# Fitting an antibody Fv to a Sel1 repeat protein

The starting design is an antibody Fv with no settled placement on its target, a Sel1 repeat family protein from Pseudomonadota (possibly one domain of it). All structures and outcomes here are model predictions, not experimental results.

Target: MLTSVENQLPLPTAESTGDELFKMGLLYSTGQGGAPLDYVSAHMMFNLAAMRGSVEAKVYRKELSQEMASDEVAEAQRQAREWLAHG

Starting design: VH: QVQLQQSGPGLVKPSQTLSLTCAISGDSIDNIKDEWNWIRQSPSRGLEWLGRILYDSSWKNDYALSVKSRITINPDTSKNQFSLQLNSVTPEDTAVYYCARDIYDFVEVSGIWGQGTLVTVSS VL: DIQMTQSPSSLSASVGDRVTITCRASQTVGLLLAWYQQKPGKAPKLLIYAASNLQSGVPSRFSGSGSGTDFTLTISSLQPEDFATYYCQQQRSQDTFGQGTKVEIK

Predicted starting complex, target first:
């Protein structure tokens, strides 16, 4: 489960748009905007962003996956599923 | 294109084992994002999920409680296939059996189903 | 197990009608809810995933809404090819299906 702490971005909500989720993914993928560098969280955000209509998230998620271990990709997908299960 | 092709006998005697195979083309069975399912459908019970397998560091199974004591789903990575075995069948197991792929990657197509196999359990 | 109850079990409708089918879960499934269309002799076809997301190639007259325990499939203007049986499926635990809703020509 993705948690919100002082050095992380706010958790996405049911009202988060594809653009907002994509931007969160970018921040996690670069460690900017108060976010830690965290490819698992970035991948999760891109997957949810793509679900919400972000075309850019679709491309960036695929490129990020190439830099991740397979178990990291699986964890990101599990976190996205858990978010959907509790929304 | 991902496609699922089912094979196996359509008639099984009571107390025997029902065995079906689902062949995958256009995807690999050990792709970490994929879940490989068996579902059946009968007039009396409707659609009934039976179980799934997936690869996440190792092969993982999840079986429906109603059949957990009788079901086995196995991968065969060399043939890119997965199988269903249901032991000790009765006429209540008569149904159309489907294999299906689900994914948790929302950028790819989900809900790919095989063509269905009618299995009749009768003497 | 999470029980899925669809309503109604069947309905009769005319081409052009707005059709609404509901699905209720015995406990929350969040957004992990799918809708399928099935015609006789065919495998179910996915229409809606994650409660409200239209599958590629599915006409825009189909829509899904809801979260938690209460979900709705809507067909805004029924077409001749839409006469079929519709199923919901929760994907949170044990992936149970609703009993189906048969949509028939009036």
């Amino acid at each position: 489960m993705l948690t919100s702490v002082e050095n992380q971005l706010p958790l996405p909500t049911a009202e988060s748009t594809g653009d907002e989720l994509f931007k969160m993914g970018l921040l996690y993928s670069t460690g900017q905007g108060g976010a830690p560098l965290d490819y698992v969280s970035a991948h999760m955000m891109f997957n949810l962003a793509a679900m919400r209509g972000s075309v850019e998230a679709k491309v960036y998620r695929k490129e990020l996956s190439q830099e991740m271990a397979s178990d990291e990709v699986a964890e990101a997908q599990r976190q996205a599923r858990e978010w959907l299960a509790h929304g | 294109q991902v496609q699922l092709q089912q094979s196996g006998p359509g008639l099984v005697k009571p107390s025997q084992t029902l065995s079906l195979t689902c062949a995958i083309s256009g995807d690999s069975i050990d792709n970490i994002k994929d879940e490989w399912n068996w579902i059946r459908q009968s007039p009396s019970r409707g659609l009934e999920w039976l179980g799934r397998i997936l690869y996440d560091s190792s092969w993982k199974n999840d079986y429906a409680l109603s059949v957990k004591s009788r079901i086995t789903i196995n991968p065969d990575t060399s043939k890119n296939q997965f199988s269903l075995q249901l032991n000790s069948v009765t006429p209540e197991d008569t149904a159309v059996y489907y294999c299906a792929r689900d994914i948790y990657d929302f950028v790819e197509v989900s809900g790919i189903w095989g063509q269905g196999t009618l299995v009749t359990v009768s003497s | 197990d999470i029980q899925m109850t669809q309503s109604p079990s069947s309905l009769s409708a005319s081409v052009g009608d707005r059709v609404t089918i509901t699905c209720r879960a015995s406990q929350t499934v969040g957004l992990l809810l799918a809708w399928y269309q099935q015609k006789p002799g065919k495998a179910p076809k996915l229409l809606i995933y994650a409660a409200s997301n239209l599958q590629s190639g599915v006409p825009s007259r189909f829509s899904g809404s809801g979260s938690g325990t209460d979900f709705t499939l809507t067909i805004s203007s029924l077409q001749p090819e839409d006469f079929a049986t519709y199923y919901c499926q929760q994907q949170r635990s044990q992936d149970t299906f609703g009993q189906g809703t048969k949509v028939e020509i009036k």

Numbering is sequential along each chain. Binder residues are marked heavy or light, and all others belong to the target.

## CDR-L1 and CDR-H3

Step 1 is light L32Y in CDR-L1, where the leucine has no assignable contacts. The short version: likely worse binding. The variant also lacks a reliable pose, so contacts cannot explain the loss, and the start remains the incumbent.

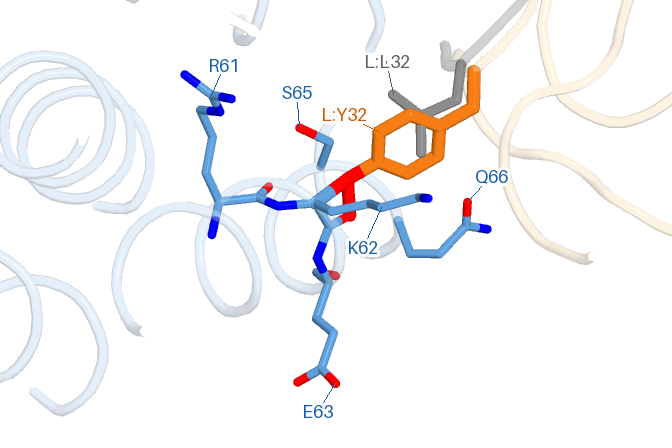
Light L32Y near target Arg61, Lys62 and Glu63, with the old binder laid onto the new pose (old side chain gray, new orange, target blue). In every panel, a dashed line is a polar contact in that particular model; only those that persist from model to model count as bonds in the text.

Step 2 is heavy Y104W, replacing a CDR-H3 tyrosine that likewise has no defined partners. Given this mutation, the model expects improved binding, and the variant becomes the incumbent. A pose emerges in which heavy Trp104 rests against Arg81 and Leu84 and makes a backbone hydrogen bond to Asn47. The larger ring probably anchors the loop by covering the leucine and the arginine's aliphatic stem.

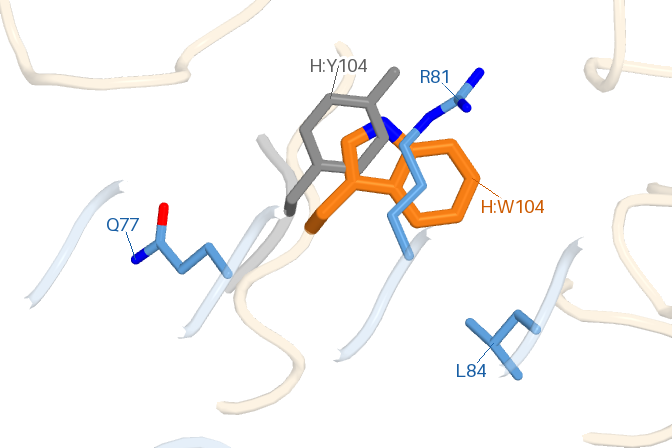
Heavy Y104W with target Gln77, Arg81 and Leu84.

## CDR-H1 and the light-chain loops

Step 3 pairs heavy K33R with light G30F. The lysine only grazes Gln77, and the glycine brushes Leu84 and Ala85. The computed binding call is greatly weakened relative to the incumbent. The pose is lost, perhaps because phenylalanine finds no room at the glycine's position, though neither mutation is isolated.

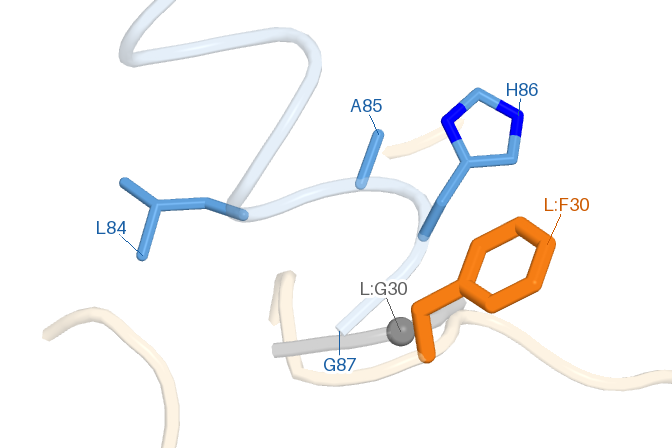
Light G30F laid onto the earlier design's pose, with target Leu84, Ala85, His86 and Gly87.

Step 4 combines heavy I32A and light Q94P. The isoleucine lies against Ser70 and Ala74, while the CDR-L3 glutamine has no lasting contact. Against the target, this variant shows about the same predicted affinity and is not kept. The alanine just reaches the same partners, heavy Glu35 gains a salt bridge with Arg81, and light Leu31 leaves Trp83. These shifts may roughly cancel.

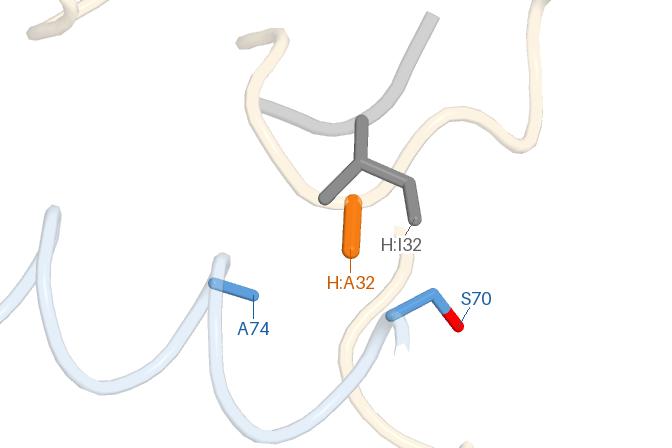
Heavy I32A with target Ser70 and Ala74.

Step 5 looks at light L31G. This leucine contacts Trp83, Leu84 and Gly87 and shares a backbone-to-backbone hydrogen bond with Leu84. Predicted call: sharply reduces binding. No dependable pose remains, plausibly because glycine removes hydrophobic cover and loosens the bonded backbone.

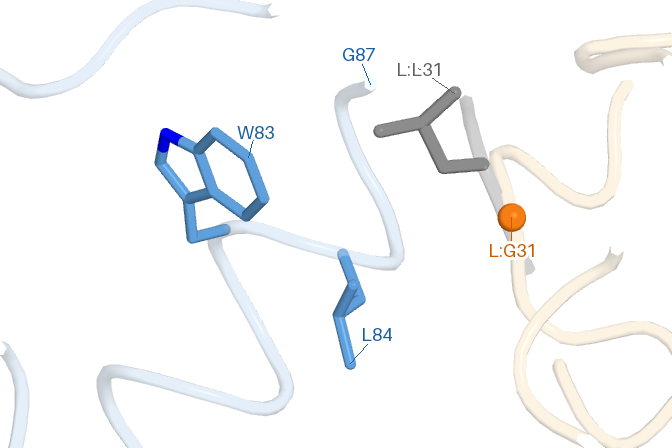
Light L31G with target Trp83, Leu84 and Gly87.

## The heavy-chain loops along the helices

Step 6 joins heavy I32V and heavy F106S. The isoleucine meets Ser70 and Ala74; the phenylalanine sits against Asn47, Met51 and Leu84, with a backbone hydrogen bond to Asn47. In short, binding is likely worse. Valine keeps both partners, but serine trades the ring's contacts for a hydrogen bond to Arg61. Heavy Trp104 also loses its Asn47 bond, and heavy Val107 leaves Lys58. Lost nonpolar packing is the likelier cause, though the mutations are not separated.

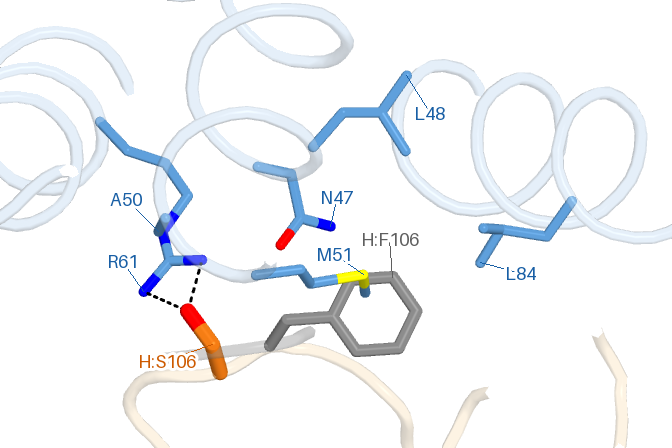
Heavy F106S with target Asn47, Met51, Arg61 and Leu84.

Step 7 makes three heavy mutations: L54Y and D56Y in CDR-H2, and V107L in CDR-H3. The original leucine has no steady partner, the aspartate skims Ala74, and the valine leans on Lys58 and Arg61. Given these, the model expects diminished binding.

Heavy Tyr56 lies along Ala74, Glu75 and Arg78 and hydrogen-bonds to Glu75. Heavy Tyr54 stays unengaged, and heavy Leu107 keeps the valine's partners. However, heavy Phe106 loses its Asn47 bond, light Leu31 leaves Trp83 and light Ala50 leaves Leu84, which may outweigh the new contacts.

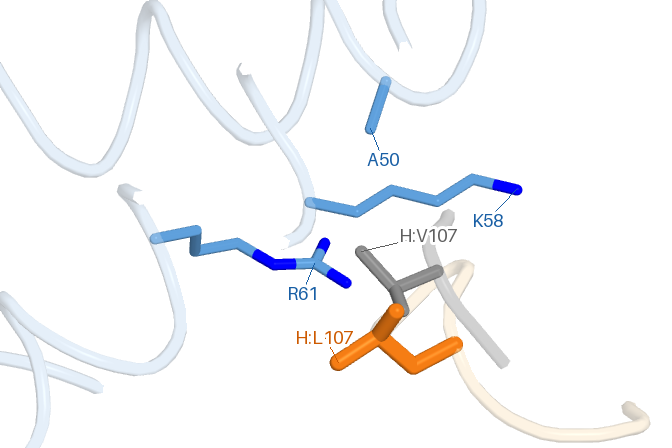
Heavy V107L with target Ala50, Lys58 and Arg61.

Step 8 pairs heavy K33Y with heavy D56Y, replacing residues that only just reach Gln77 and Ala74, respectively. The computed binding call is improved relative to the incumbent, and both mutations carry forward. Heavy Tyr33 covers Ala74, Gln77 and Arg78, while heavy Tyr56 repeats its step 7 contacts. Light Arg92 gains a backbone hydrogen bond to Arg81, and heavy Arg52 no longer sits near that like charge. Together, the rings probably cover the helix around the small Ala74 better than the charged side chains do.

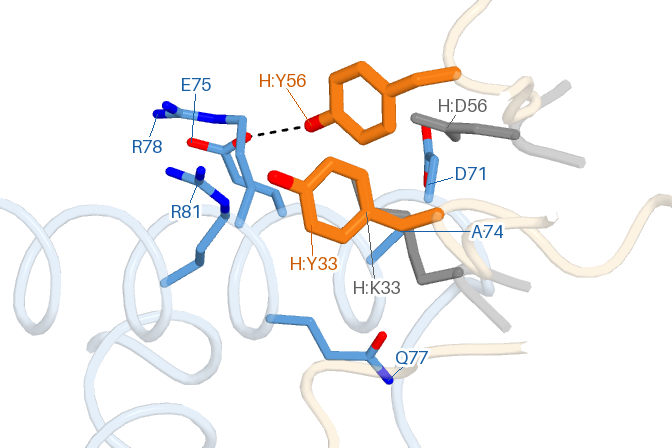
Heavy K33Y and D56Y with target Ala74, Glu75, Gln77 and Arg78.

Step 9 is heavy V107Q, at the valine lying against Lys58 and Arg61. Assessed against the target, the variant shows a large predicted loss in affinity. Glutamine retains only Arg61, heavy Tyr33 slips off Ala74 and Arg78, and heavy Arg52 again approaches Arg81. A compact nonpolar side chain may fit the stems of Lys58 and Arg61 better.

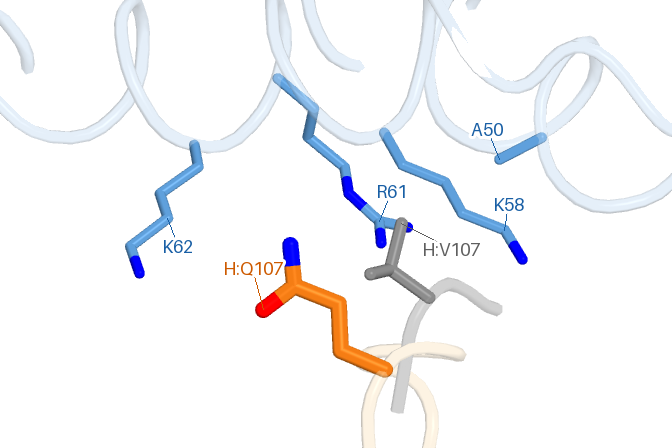
Heavy V107Q with target Ala50, Lys58, Arg61 and Lys62.

Step 10 looks at heavy L54Y alone, where the leucine makes no regular target contact. Predicted call: reduces binding. The tyrosine finds no partner either, and heavy Ile32 loses Ser70, Asp71 and Ala74. The effect seems indirect, perhaps a poor fit with CDR-H1 as it stands.

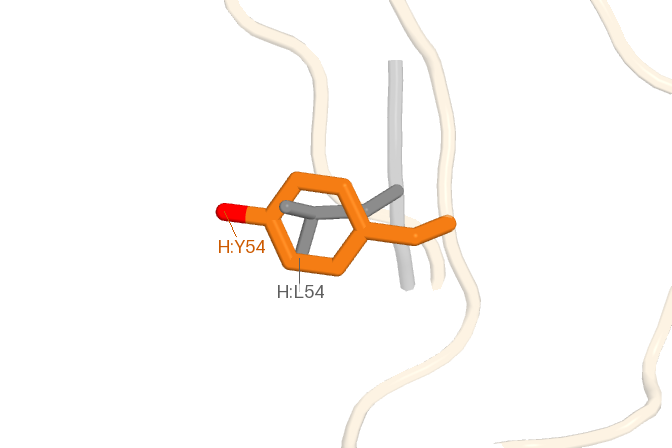
Heavy L54Y, with no target residue close enough to draw.

## Both chains around Met51 and the C-terminal helix

Step 11 combines heavy F106Q, light N53R and light Q91D. The phenylalanine contacts Met51 and Leu84 and bonds through its backbone to Asn47. The asparagine touches Met51, and the light-chain glutamine makes a backbone hydrogen bond to Arg81. The short version: likely much worse binding. The Fv has no clear placement, possibly because Met51 is left among polar and charged groups, but no single mutation can be blamed.

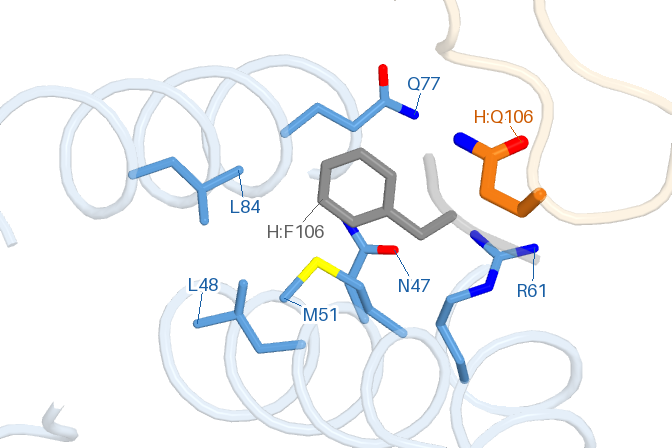
Heavy F106Q laid onto the earlier design's pose, with target Asn47, Met51 and Leu84.

Step 12 is light S93G, at a CDR-L3 serine without a stable target partner. Given this mutation, the model expects strongly diminished binding. Glycine makes no steady contact either, yet heavy Ile32 and heavy Tyr33 both leave Ala74, picking up Val73 and Arg61, respectively. Local contacts do not explain this shift.

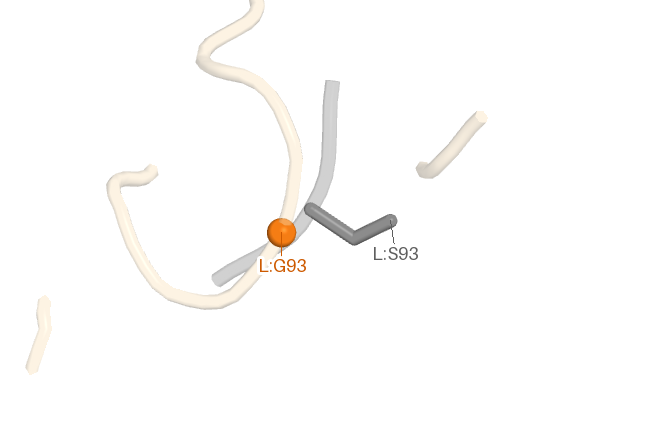
Light S93G, with no target residue near enough to show.

Step 13 pairs heavy W104D with light L32W. The existing tryptophan contacts Gln77, Arg81 and Leu84 and bonds to Asn47; the leucine nestles against Arg81, Leu84 and Ala85. The modelled binding call is severely weakened relative to the incumbent, and the pose dissolves. Swapping a ring for a charge and adding bulk beside it could each disrupt this shared patch.

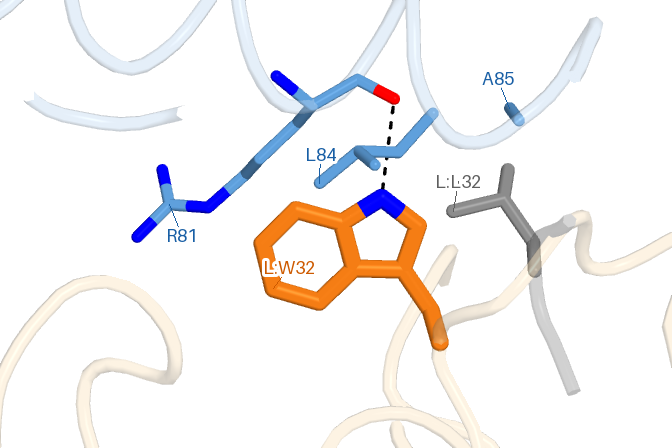
Light L32W with target Arg81, Leu84 and Ala85.

Step 14 joins heavy V107L and light R92S. The valine contacts Lys58 and Arg61. The arginine rests on Ala85 and hydrogen-bonds to His86 and, through its backbone, to Arg81. Against the target, the variant shows a large computed drop in affinity. Leucine adds target Ala50 to the valine's partners, but serine keeps none of the arginine's, and heavy Ile32 and heavy Tyr33 leave Ala74. Losing the hold on the helix end may matter, as may the leucine's extra bulk.

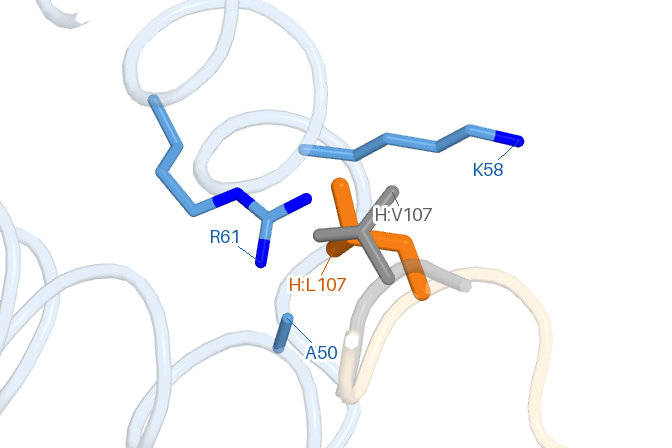
Heavy V107L beside target Ala50, Lys58 and Arg61.

Step 15 looks at heavy Y33E, light N53H and light R92W. The tyrosine covers Ala74, Gln77 and Arg78, the asparagine meets Met51, and the arginine engages Arg81, Ala85 and His86. Predicted call: greatly reduces binding. No trustworthy pose survives, perhaps because three contact patches change at once.

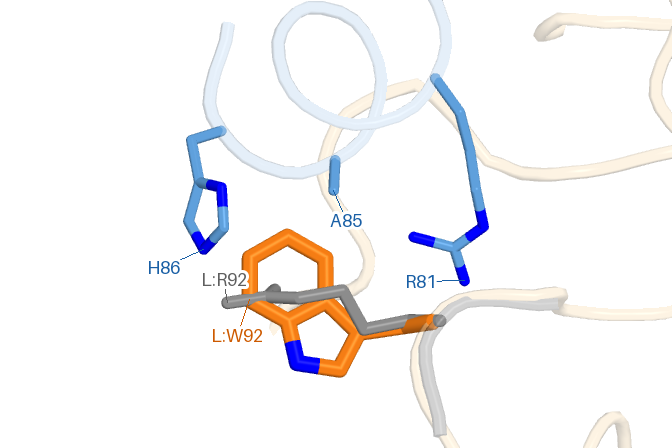
Light R92W laid onto the earlier design's pose, with target Arg81, Ala85 and His86.

Step 16 combines heavy I32A, heavy L54Y and light S93G. The isoleucine contacts Ser70, Asp71 and Ala74, while the other two have no steady partners. In brief, binding is likely better, and the variant becomes the incumbent. Alanine only brushes Ser70, Ala74 and Gln77, and the tyrosine and glycine remain unengaged, so contacts do not explain the gain. Heavy L54Y and light S93G each displace heavy Ile32 when made alone, so a smaller residue there may accommodate them.

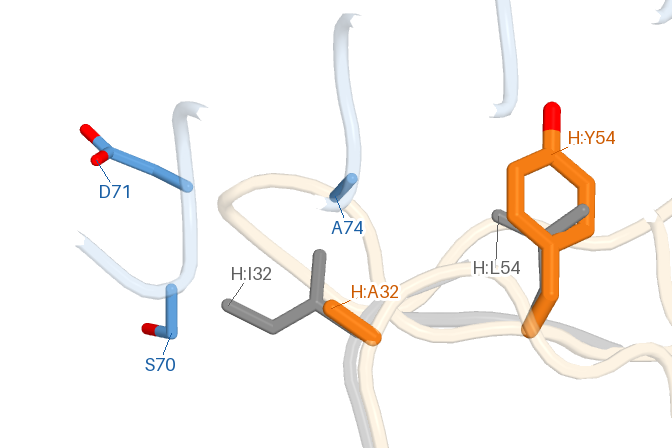
Heavy I32A and L54Y with target Ser70, Asp71 and Ala74.

## The whole interface

The best design is that of step 16, carrying heavy I32A, K33Y, L54Y, D56Y and Y104W with light S93G. Its predicted binding is far better than the start's, and its interface is modelled with moderate confidence.

Final design: VH: QVQLQQSGPGLVKPSQTLSLTCAISGDSIDNAYDEWNWIRQSPSRGLEWLGRIYYYSSWKNDYALSVKSRITINPDTSKNQFSLQLNSVTPEDTAVYYCARDIWDFVEVSGIWGQGTLVTVSS VL: DIQMTQSPSSLSASVGDRVTITCRASQTVGLLLAWYQQKPGKAPKLLIYAASNLQSGVPSRFSGSGSGTDFTLTISSLQPEDFATYYCQQQRGQDTFGQGTKVEIK

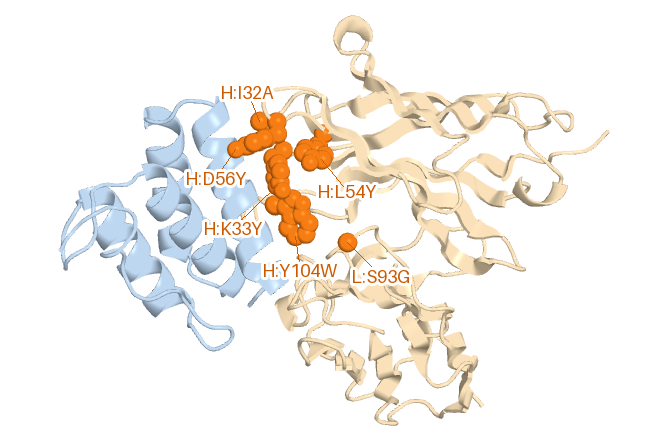
The final complex, with the target pale blue, the binder pale orange and side chains that differ from the start as orange spheres.

The predictions favor an aromatic core, with heavy Trp104 and heavy Phe106 covering Met51, Arg81 and Leu84 while their backbones bond to Asn47. Heavy Tyr33 and heavy Tyr56, favored as a pair, extend that cover from Ala74 to Arg78. Compact heavy Val107 suits Lys58 and Arg61, and acidic heavy Asp105 forms a salt bridge with Arg61. Light Leu31 and light Leu32 supply aliphatic packing around Leu84, and light Arg92 reaches His86.

They disfavor glycine at light 31 and glutamine at heavy 107. On the less direct evidence of combined mutations, they also disfavor small or polar replacements for the contacting aromatics, bulky rings in CDR-L1, and the loss of light Arg92. Heavy Tyr54 and light Gly93 are each disfavored alone, and are favored only in combination with each other and heavy Ala32.